Design of a minibinder against a VOC domain-containing protein

The target, a VOC domain-containing protein: MAAPRSLFHLAYHVRDLNVSRQFYKSVLGCREGRSTDTWVDFDFFGHQISLHLGEPFKTTNTGKVGDHMVPMPHLGVILEYPEWRSLADRLIDAKTEFVMEPQIRFEGQPGEQYTMFFRDPSGNPIEVKGFKDLATVYNA

The starting binder, 68 residues long: LKVGEYIDLNSKYLLKIIDIEKDKKGEEWYVMIEKKKDKNGKPKPQKSSRPYFSKKKNLPELLKELRQ

Predicted complex (target, then binder):
Amino acid sequence: MAAPRSLFHLAYHVRDLNVSRQFYKSVLGCREGRSTDTWVDFDFFGHQISLHLGEPFKTTNTGKVGDHMVPMPHLGVILEYPEWRSLADRLIDAKTEFVMEPQIRFEGQPGEQYTMFFRDPSGNPIEVKGFKDLATVYNA
Amino acid sequence: LKVGEYIDLNSKYLLKIIDIEKDKKGEEWYVMIEKKKDKNGKPKPQKSSRPYFSKKKNLPELLKELRQ
Repeated sequence: MAAPRSLFHLAYHVRDLNVSRQFYKSVLGCREGRSTDTWVDFDFFGHQISLHLGEPFKTTNTGKVGDHMVPMPHLGVILEYPEWRSLADRLIDAKTEFVMEPQIRFEGQPGEQYTMFFRDPSGNPIEVKGFKDLATVYNA
Repeated sequence: LKVGEYIDLNSKYLLKIIDIEKDKKGEEWYVMIEKKKDKNGKPKPQKSSRPYFSKKKNLPELLKELRQ
């Protein structure tokens, strides 16, 4: 599978830029980019996320993931397992409130994946998946 | 303990060791999942499981907590 040639970009609202900086930098480990008084860019695991001061978008708990109903829409990223594991430790240590606590799904099967689902300080829903081998992200 | 072995917790649950990892400081960690028992005390199939991560040296303390 060929590596992607372009970067993903997503922008959404947060309630407080400085609170968000602390979370995205210190907990998620994202590198801050450009900013103004009303927005800040982050390198989000190799992609660009722009956080703008404003009212966060609405979600509904209508996505079914196993026994959980998760917010729709949501942001996600798929990481190699060691990075997912390190992030999970940081989120737990930071006492992050999870929508769906860290899970392994389909253990021992071709579709084996780790996942977790949490909200940023503004309530924006984020899912992070982890795979031992990224070539398998579409296996079942 | 080895990958694939089970630890008995109580009448309802087992832990399965699914991996042993080494962190950047050289500490070894068990990666385990909780398994529900069937009527015969055997692990039931599950689509999703909560993982537990424990340094080898901390496993006795974790087991005490989970057995409460």

The site centered on a target strand, Q103 to R105, flanked by loop residues P102, F106 and E107 and by a helix carrying Y81 and R85. The binder's fourth strand lay along this strand, with backbone hydrogen bonds from binder S49 to target I104 and from binder loop residue K47 to target F106. Its second and third strands added side-chain contacts. All structures and outcomes here were computed with a structural model and, though plausible, have not been verified by measurement.

Trial 1 changed the binder from F to Q at position 53, where the fourth-strand ring had rested against target R85. The edit was predicted to weaken binding, and the variant could not be placed reliably. A polar amide probably replaced the ring's broad surface poorly. The starting design remained the current lead.

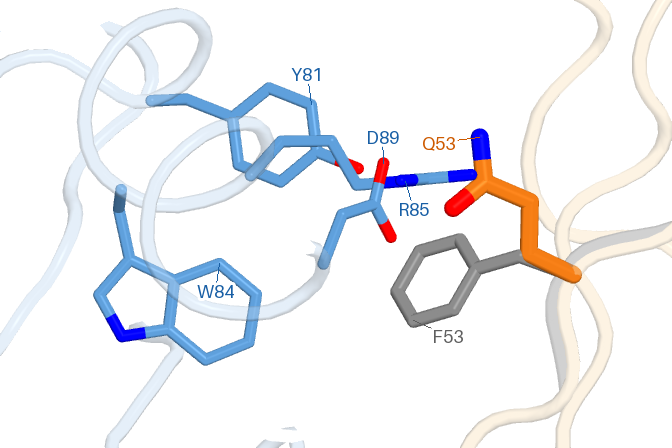
F to Q at position 53, overlaid on the earlier pose, with the old side chain gray, the new one orange and target Y81, W84, R85 and D89 blue. Dashes in these pictures mark polar contacts in a single prediction; the description keeps to bonds found in a majority of the models.

Trial 2 combined D to R at position 19, M to L at position 32 and E to K at position 34. Second-strand D19 had formed a salt bridge with target K132; the other two, on the third strand, had no lasting contact. The variant was superior by the score and became the current lead. R19 lay against target Y81, though near the like charge of K132. Binder I18 reached target I104, and binder S48 switched its hydrogen bond from target R105 to Q103. The added packing may have helped, but no edit was isolated.

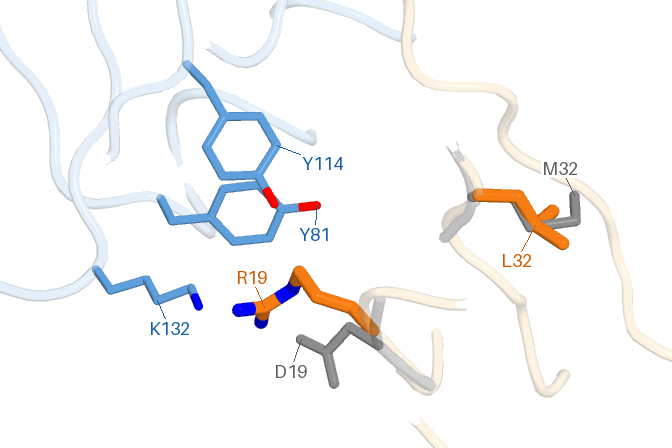
D to R at position 19 and M to L at position 32, with target Y81, Y114 and K132.

Trial 3 paired E to L at position 21 with R to E at position 50. Second-strand E21 had packed against and hydrogen-bonded to target Y81 and formed a salt bridge with R85, while R50 only grazed target P102 and Q103. Predicted binding diminished greatly, with no dependable pose. Leucine cannot make glutamate's polar contacts, a plausible cost, though the charge reversal may also have mattered.

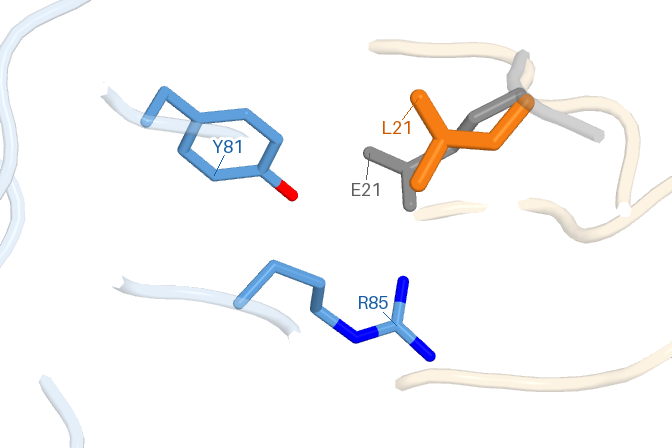
E to L at position 21, overlaid on the earlier pose, with target Y81 and R85.

Trial 4 introduced I to Y at position 33 and F to M at position 53. Third-strand I33 had touched target E107, and F53 now lay against target W84 and R85. This pair was far inferior by the score, and its placement was uncertain. Either added bulk at 33 or the missing ring at 53 could have been responsible.

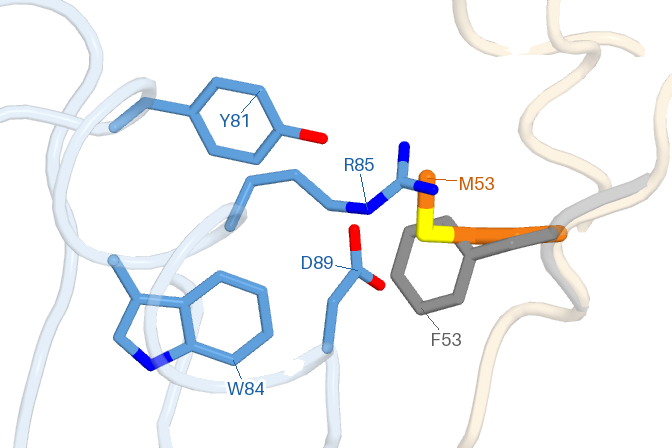
F to M at position 53, overlaid on the earlier pose, with target W84 and R85.

Trial 5 made the edits R to E at position 19 and K to R at position 47. R19 had touched target Y81, and K47 had both packed against and backbone-bonded to target F106. Binding was predicted to weaken. No reliable complex emerged, so contacts could not explain why.

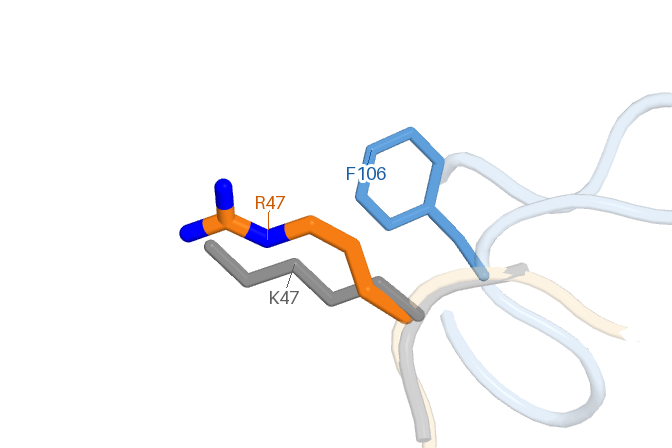
K to R at position 47, with target F106.

Trial 6 brought together P to K at position 45, S to L at position 49 and F to Y at position 53. Loop residue P45 had no regular partner, S49 had paired with target I104, and F53 had touched target W84 and R85. The edits were predicted to diminish binding sharply, leaving the pose unresolved. Tyrosine's hydroxyl may have suited that patch poorly, but the other edits clouded this reading.

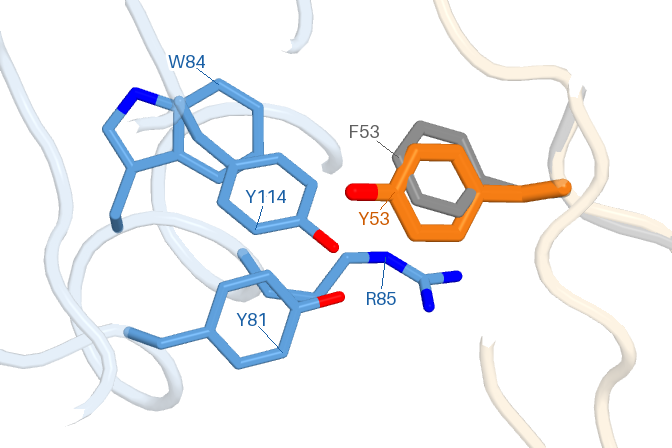
F to Y at position 53, overlaid on the earlier pose, with target Y81, W84 and R85.

Trial 7 tested R to A at position 19, V to A at position 31 and I to M at position 33. On the target, R19 had contacted Y81, V31 had brushed Y81 and R85, and I33 had met E107. By the score the result was far inferior, without a trustworthy pose. Alanine favors strands less than valine does, so the binder's sheet may have suffered along with its packing.

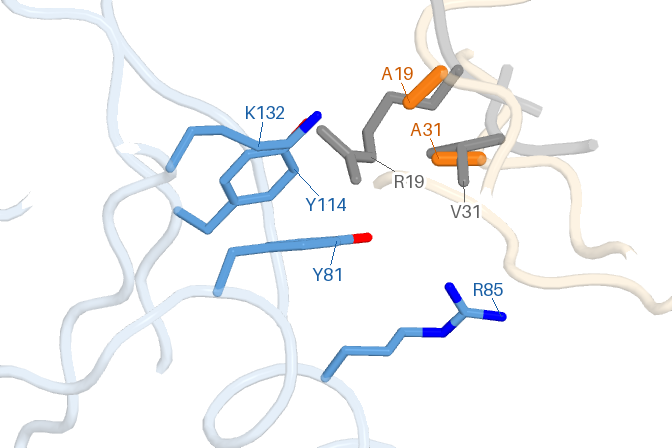
R to A at position 19 and V to A at position 31, with target Y81 and R85.

Trial 8 changed P to I at position 51, where the fourth-strand proline had sat against target P102 and Q103. This edit was predicted to boost binding greatly and entered the current lead. I51 kept those contacts, reached target Y114 and made a backbone hydrogen bond to target P102. Binder R19 traded packing on target Y81 for hydrogen bonds to Y81 and Y114; binder I33 gained target I104, while binder I18 lost target I104 and E107. Proline lacks a backbone NH, so isoleucine probably extended the strand pairing while adding nonpolar surface.

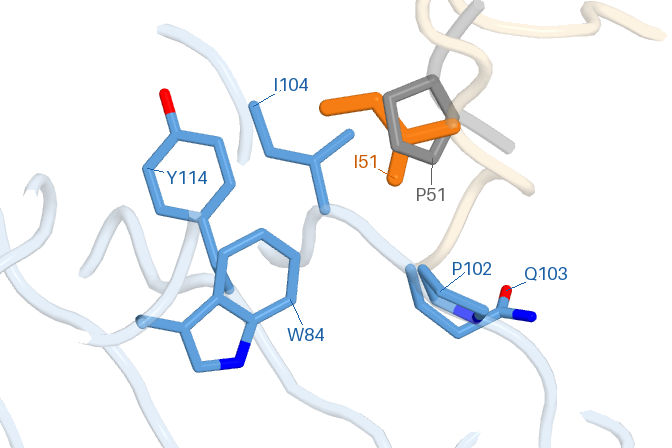
P to I at position 51, with target P102, Q103, I104 and Y114.

Trial 9 joined S to W at position 49 with F to R at position 53. S49 had bonded to the backbone of target I104, and F53 had covered target W84 and R85. Predicted binding weakened severely, and no pose was convincing. Tryptophan may have crowded the paired strands, and target R85 may have repelled the arginine.

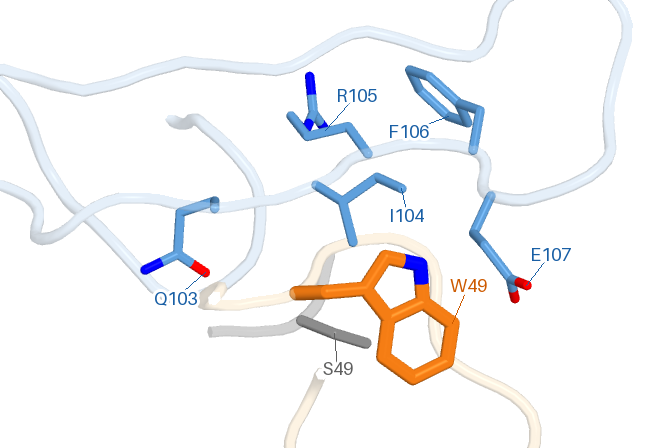
S to W at position 49, overlaid on the earlier pose, with target Q103 to E107.

Trial 10 comprised S to P at position 49, I to F at position 51 and F to K at position 53. Their target partners had been I104 for S49; P102, Q103 and Y114 for I51; and W84 and R85 for F53. The variant was far inferior by the score and lacked a clear placement. Proline likely interrupted the strand pairing, though any of the edits could have contributed.

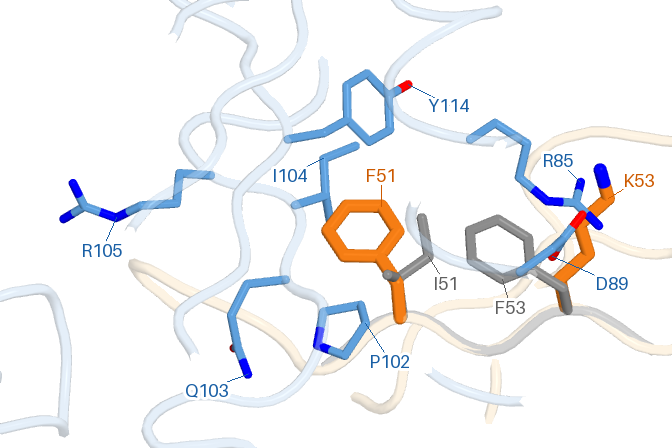
I to F at position 51 and F to K at position 53, overlaid on the earlier pose, with target R85, P102 and Y114.

Trial 11 paired R to S at position 19 with L to F at position 62. R19 had hydrogen-bonded to target Y81 and Y114 while close to K132; L62, in the binder's helix, had no persistent contact. The pair was predicted to strengthen binding and was carried into the current lead. Neither new residue engaged the target steadily, but binder K35 gained a salt bridge to target E107, and binder I51 and F53 reached target I104 and I92, respectively. Relief of charge repulsion may have let the sheet settle, although an indirect effect of F62 was also possible.

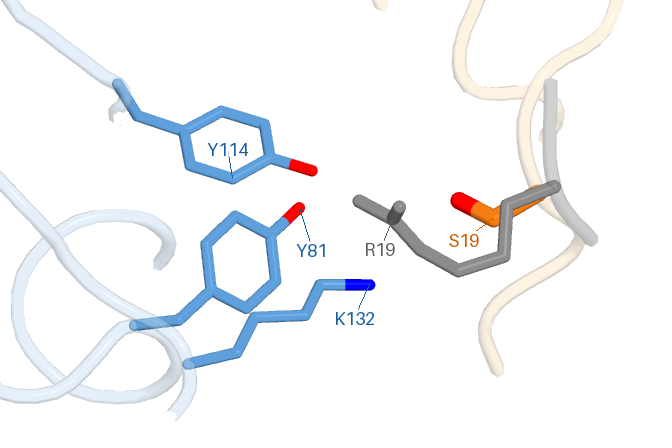
R to S at position 19, with target Y81, Y114 and K132.

Trial 12 applied V to W at position 31, S to Q at position 48 and I to W at position 51. V31 had skimmed target Y81, S48 was again hydrogen-bonded to target R105, and I51 had contacted target P102 to I104 and Y114. A large drop in binding was predicted, with no settled pose. The larger side chains probably overfilled the interface.

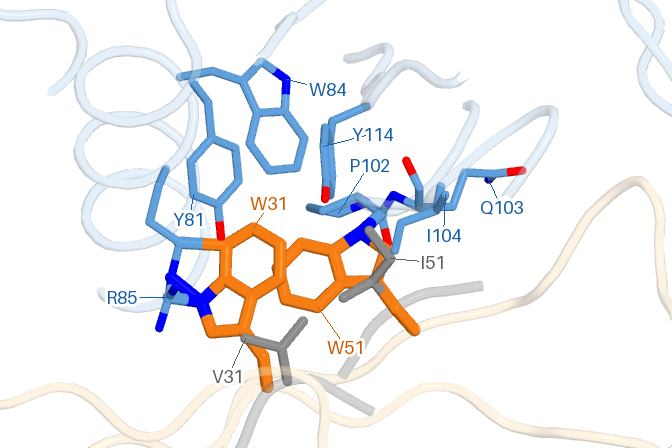
I to W at position 51 and V to W at position 31, with target Y81, P102 and Y114.

Trial 13 changed only F to L at position 53, whose ring had lain against target W84, R85 and I92. The edit was predicted to weaken binding greatly. Of these target partners leucine kept only R85, although binder I51 picked up target W84. Nonpolar character alone apparently could not replace the ring's reach and flat face.

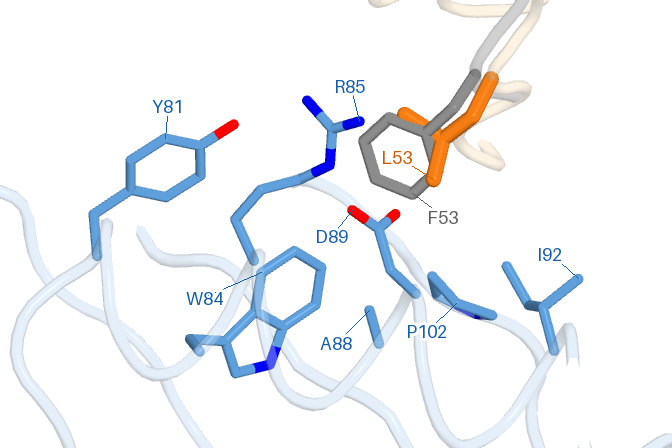
F to L at position 53, with target W84, R85 and I92.

Trial 14 combined R to V at position 50, I to V at position 51 and F to R at position 53. R50 by now had packing and a salt bridge with target E101 and a backbone hydrogen bond to Q103. I51 had touched target P102 to I104 and Y114, and F53 target W84, R85 and I92. The combination proved far inferior by the score. V50 made only glancing contact, while V51 kept its backbone bond and most packing. R53 formed a salt bridge with target D89 but lay against like-charged R85, and binder K35 lost target E107. The new bridge seemingly could not offset these losses.

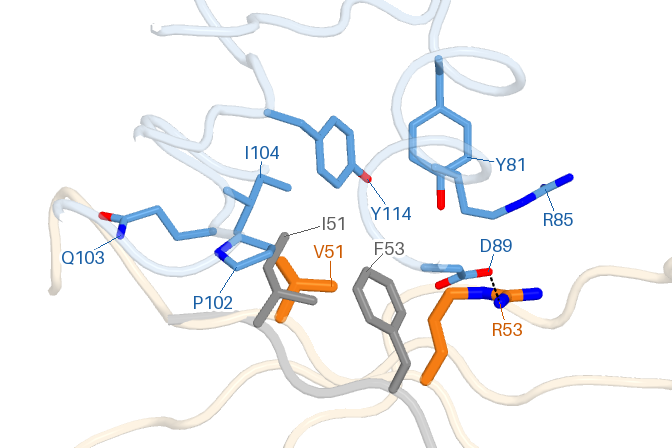
I to V at position 51 and F to R at position 53, with target R85, D89 and Y114.

Trial 15 made the edits S to D at position 48, S to P at position 49 and F to K at position 53. The serines had bonded to target R105 and I104, respectively, and F53 had met target W84, R85 and I92. Predicted binding diminished steeply, and the complex was ill defined. As in trial 10, disrupted pairing and loss of the ring were plausible causes.

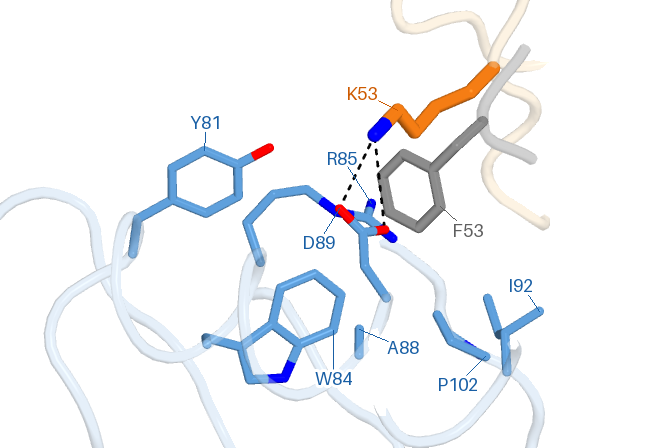
F to K at position 53, with target W84, R85, D89 and I92.

Trial 16 changed E to D at position 21, which had engaged target Y81 and R85. Predicted binding was essentially unchanged, and the current lead kept E21. Aspartate preserved the hydrogen bond, packing and salt bridge, suggesting that the carboxylate mattered more than side-chain length.

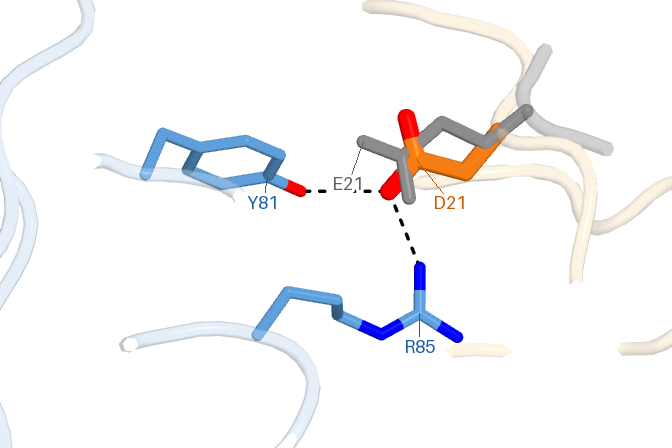
E to D at position 21, with target Y81 and R85.

Trial 17 tested I to Y at position 33, K to Y at position 47 and I to F at position 51. On the target, I33 had touched I104 and E107, K47 had held F106, and I51 had contacted P102 to I104 and Y114. The variant was far inferior by the score and could not be positioned with confidence. The aromatic rings may have been too bulky for the sheet to approach closely.

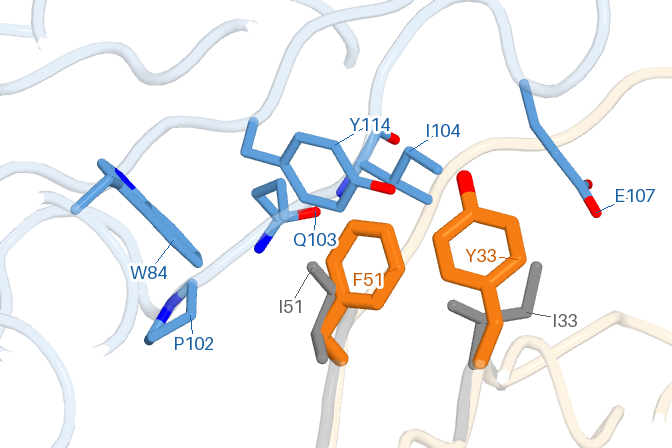
I to F at position 51 and I to Y at position 33, overlaid on the earlier pose, with target I104, E107 and Y114.

The best design came from trial 11 and was far superior to the start by the score. It carried S19, L32, K34, I51 and F62: LKVGEYIDLNSKYLLKIISIEKDKKGEEWYVLIKKKKDKNGKPKPQKSSRIYFSKKKNLPEFLKELRQ

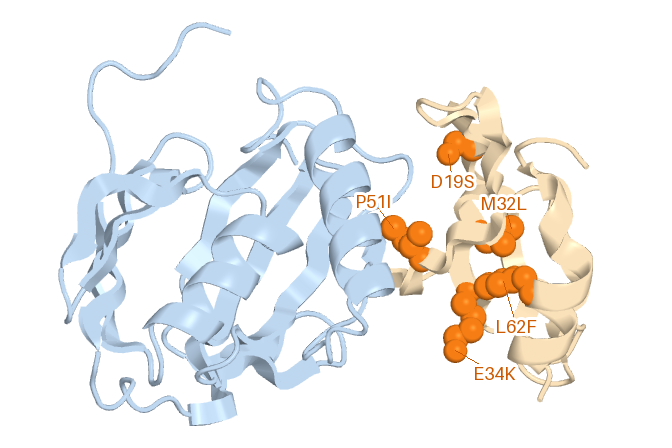
The final complex, with the target pale blue, the binder pale orange and side chains that differ from the start as orange spheres.

The predictions favored a binder edge whose backbone at positions 47, 49 and 51 paired with target F106, I104 and P102. The clearest side-chain preferences were isoleucine over proline at binder position 51, and phenylalanine at 53 against target W84, R85 and I92. Either acidic residue at 21 suited target Y81 and R85. The favored design also set binder I33 against target I104, binder S48 against target R105, and basic K16, K35 and R50 by target E107 or E101, though none was tested alone. Position 19 needed no direct contact. The predictions disfavored every replacement tried for F53 and, on the less certain evidence of combined edits, proline or bulky residues at 49 and aromatic rings at 31, 33 or 51.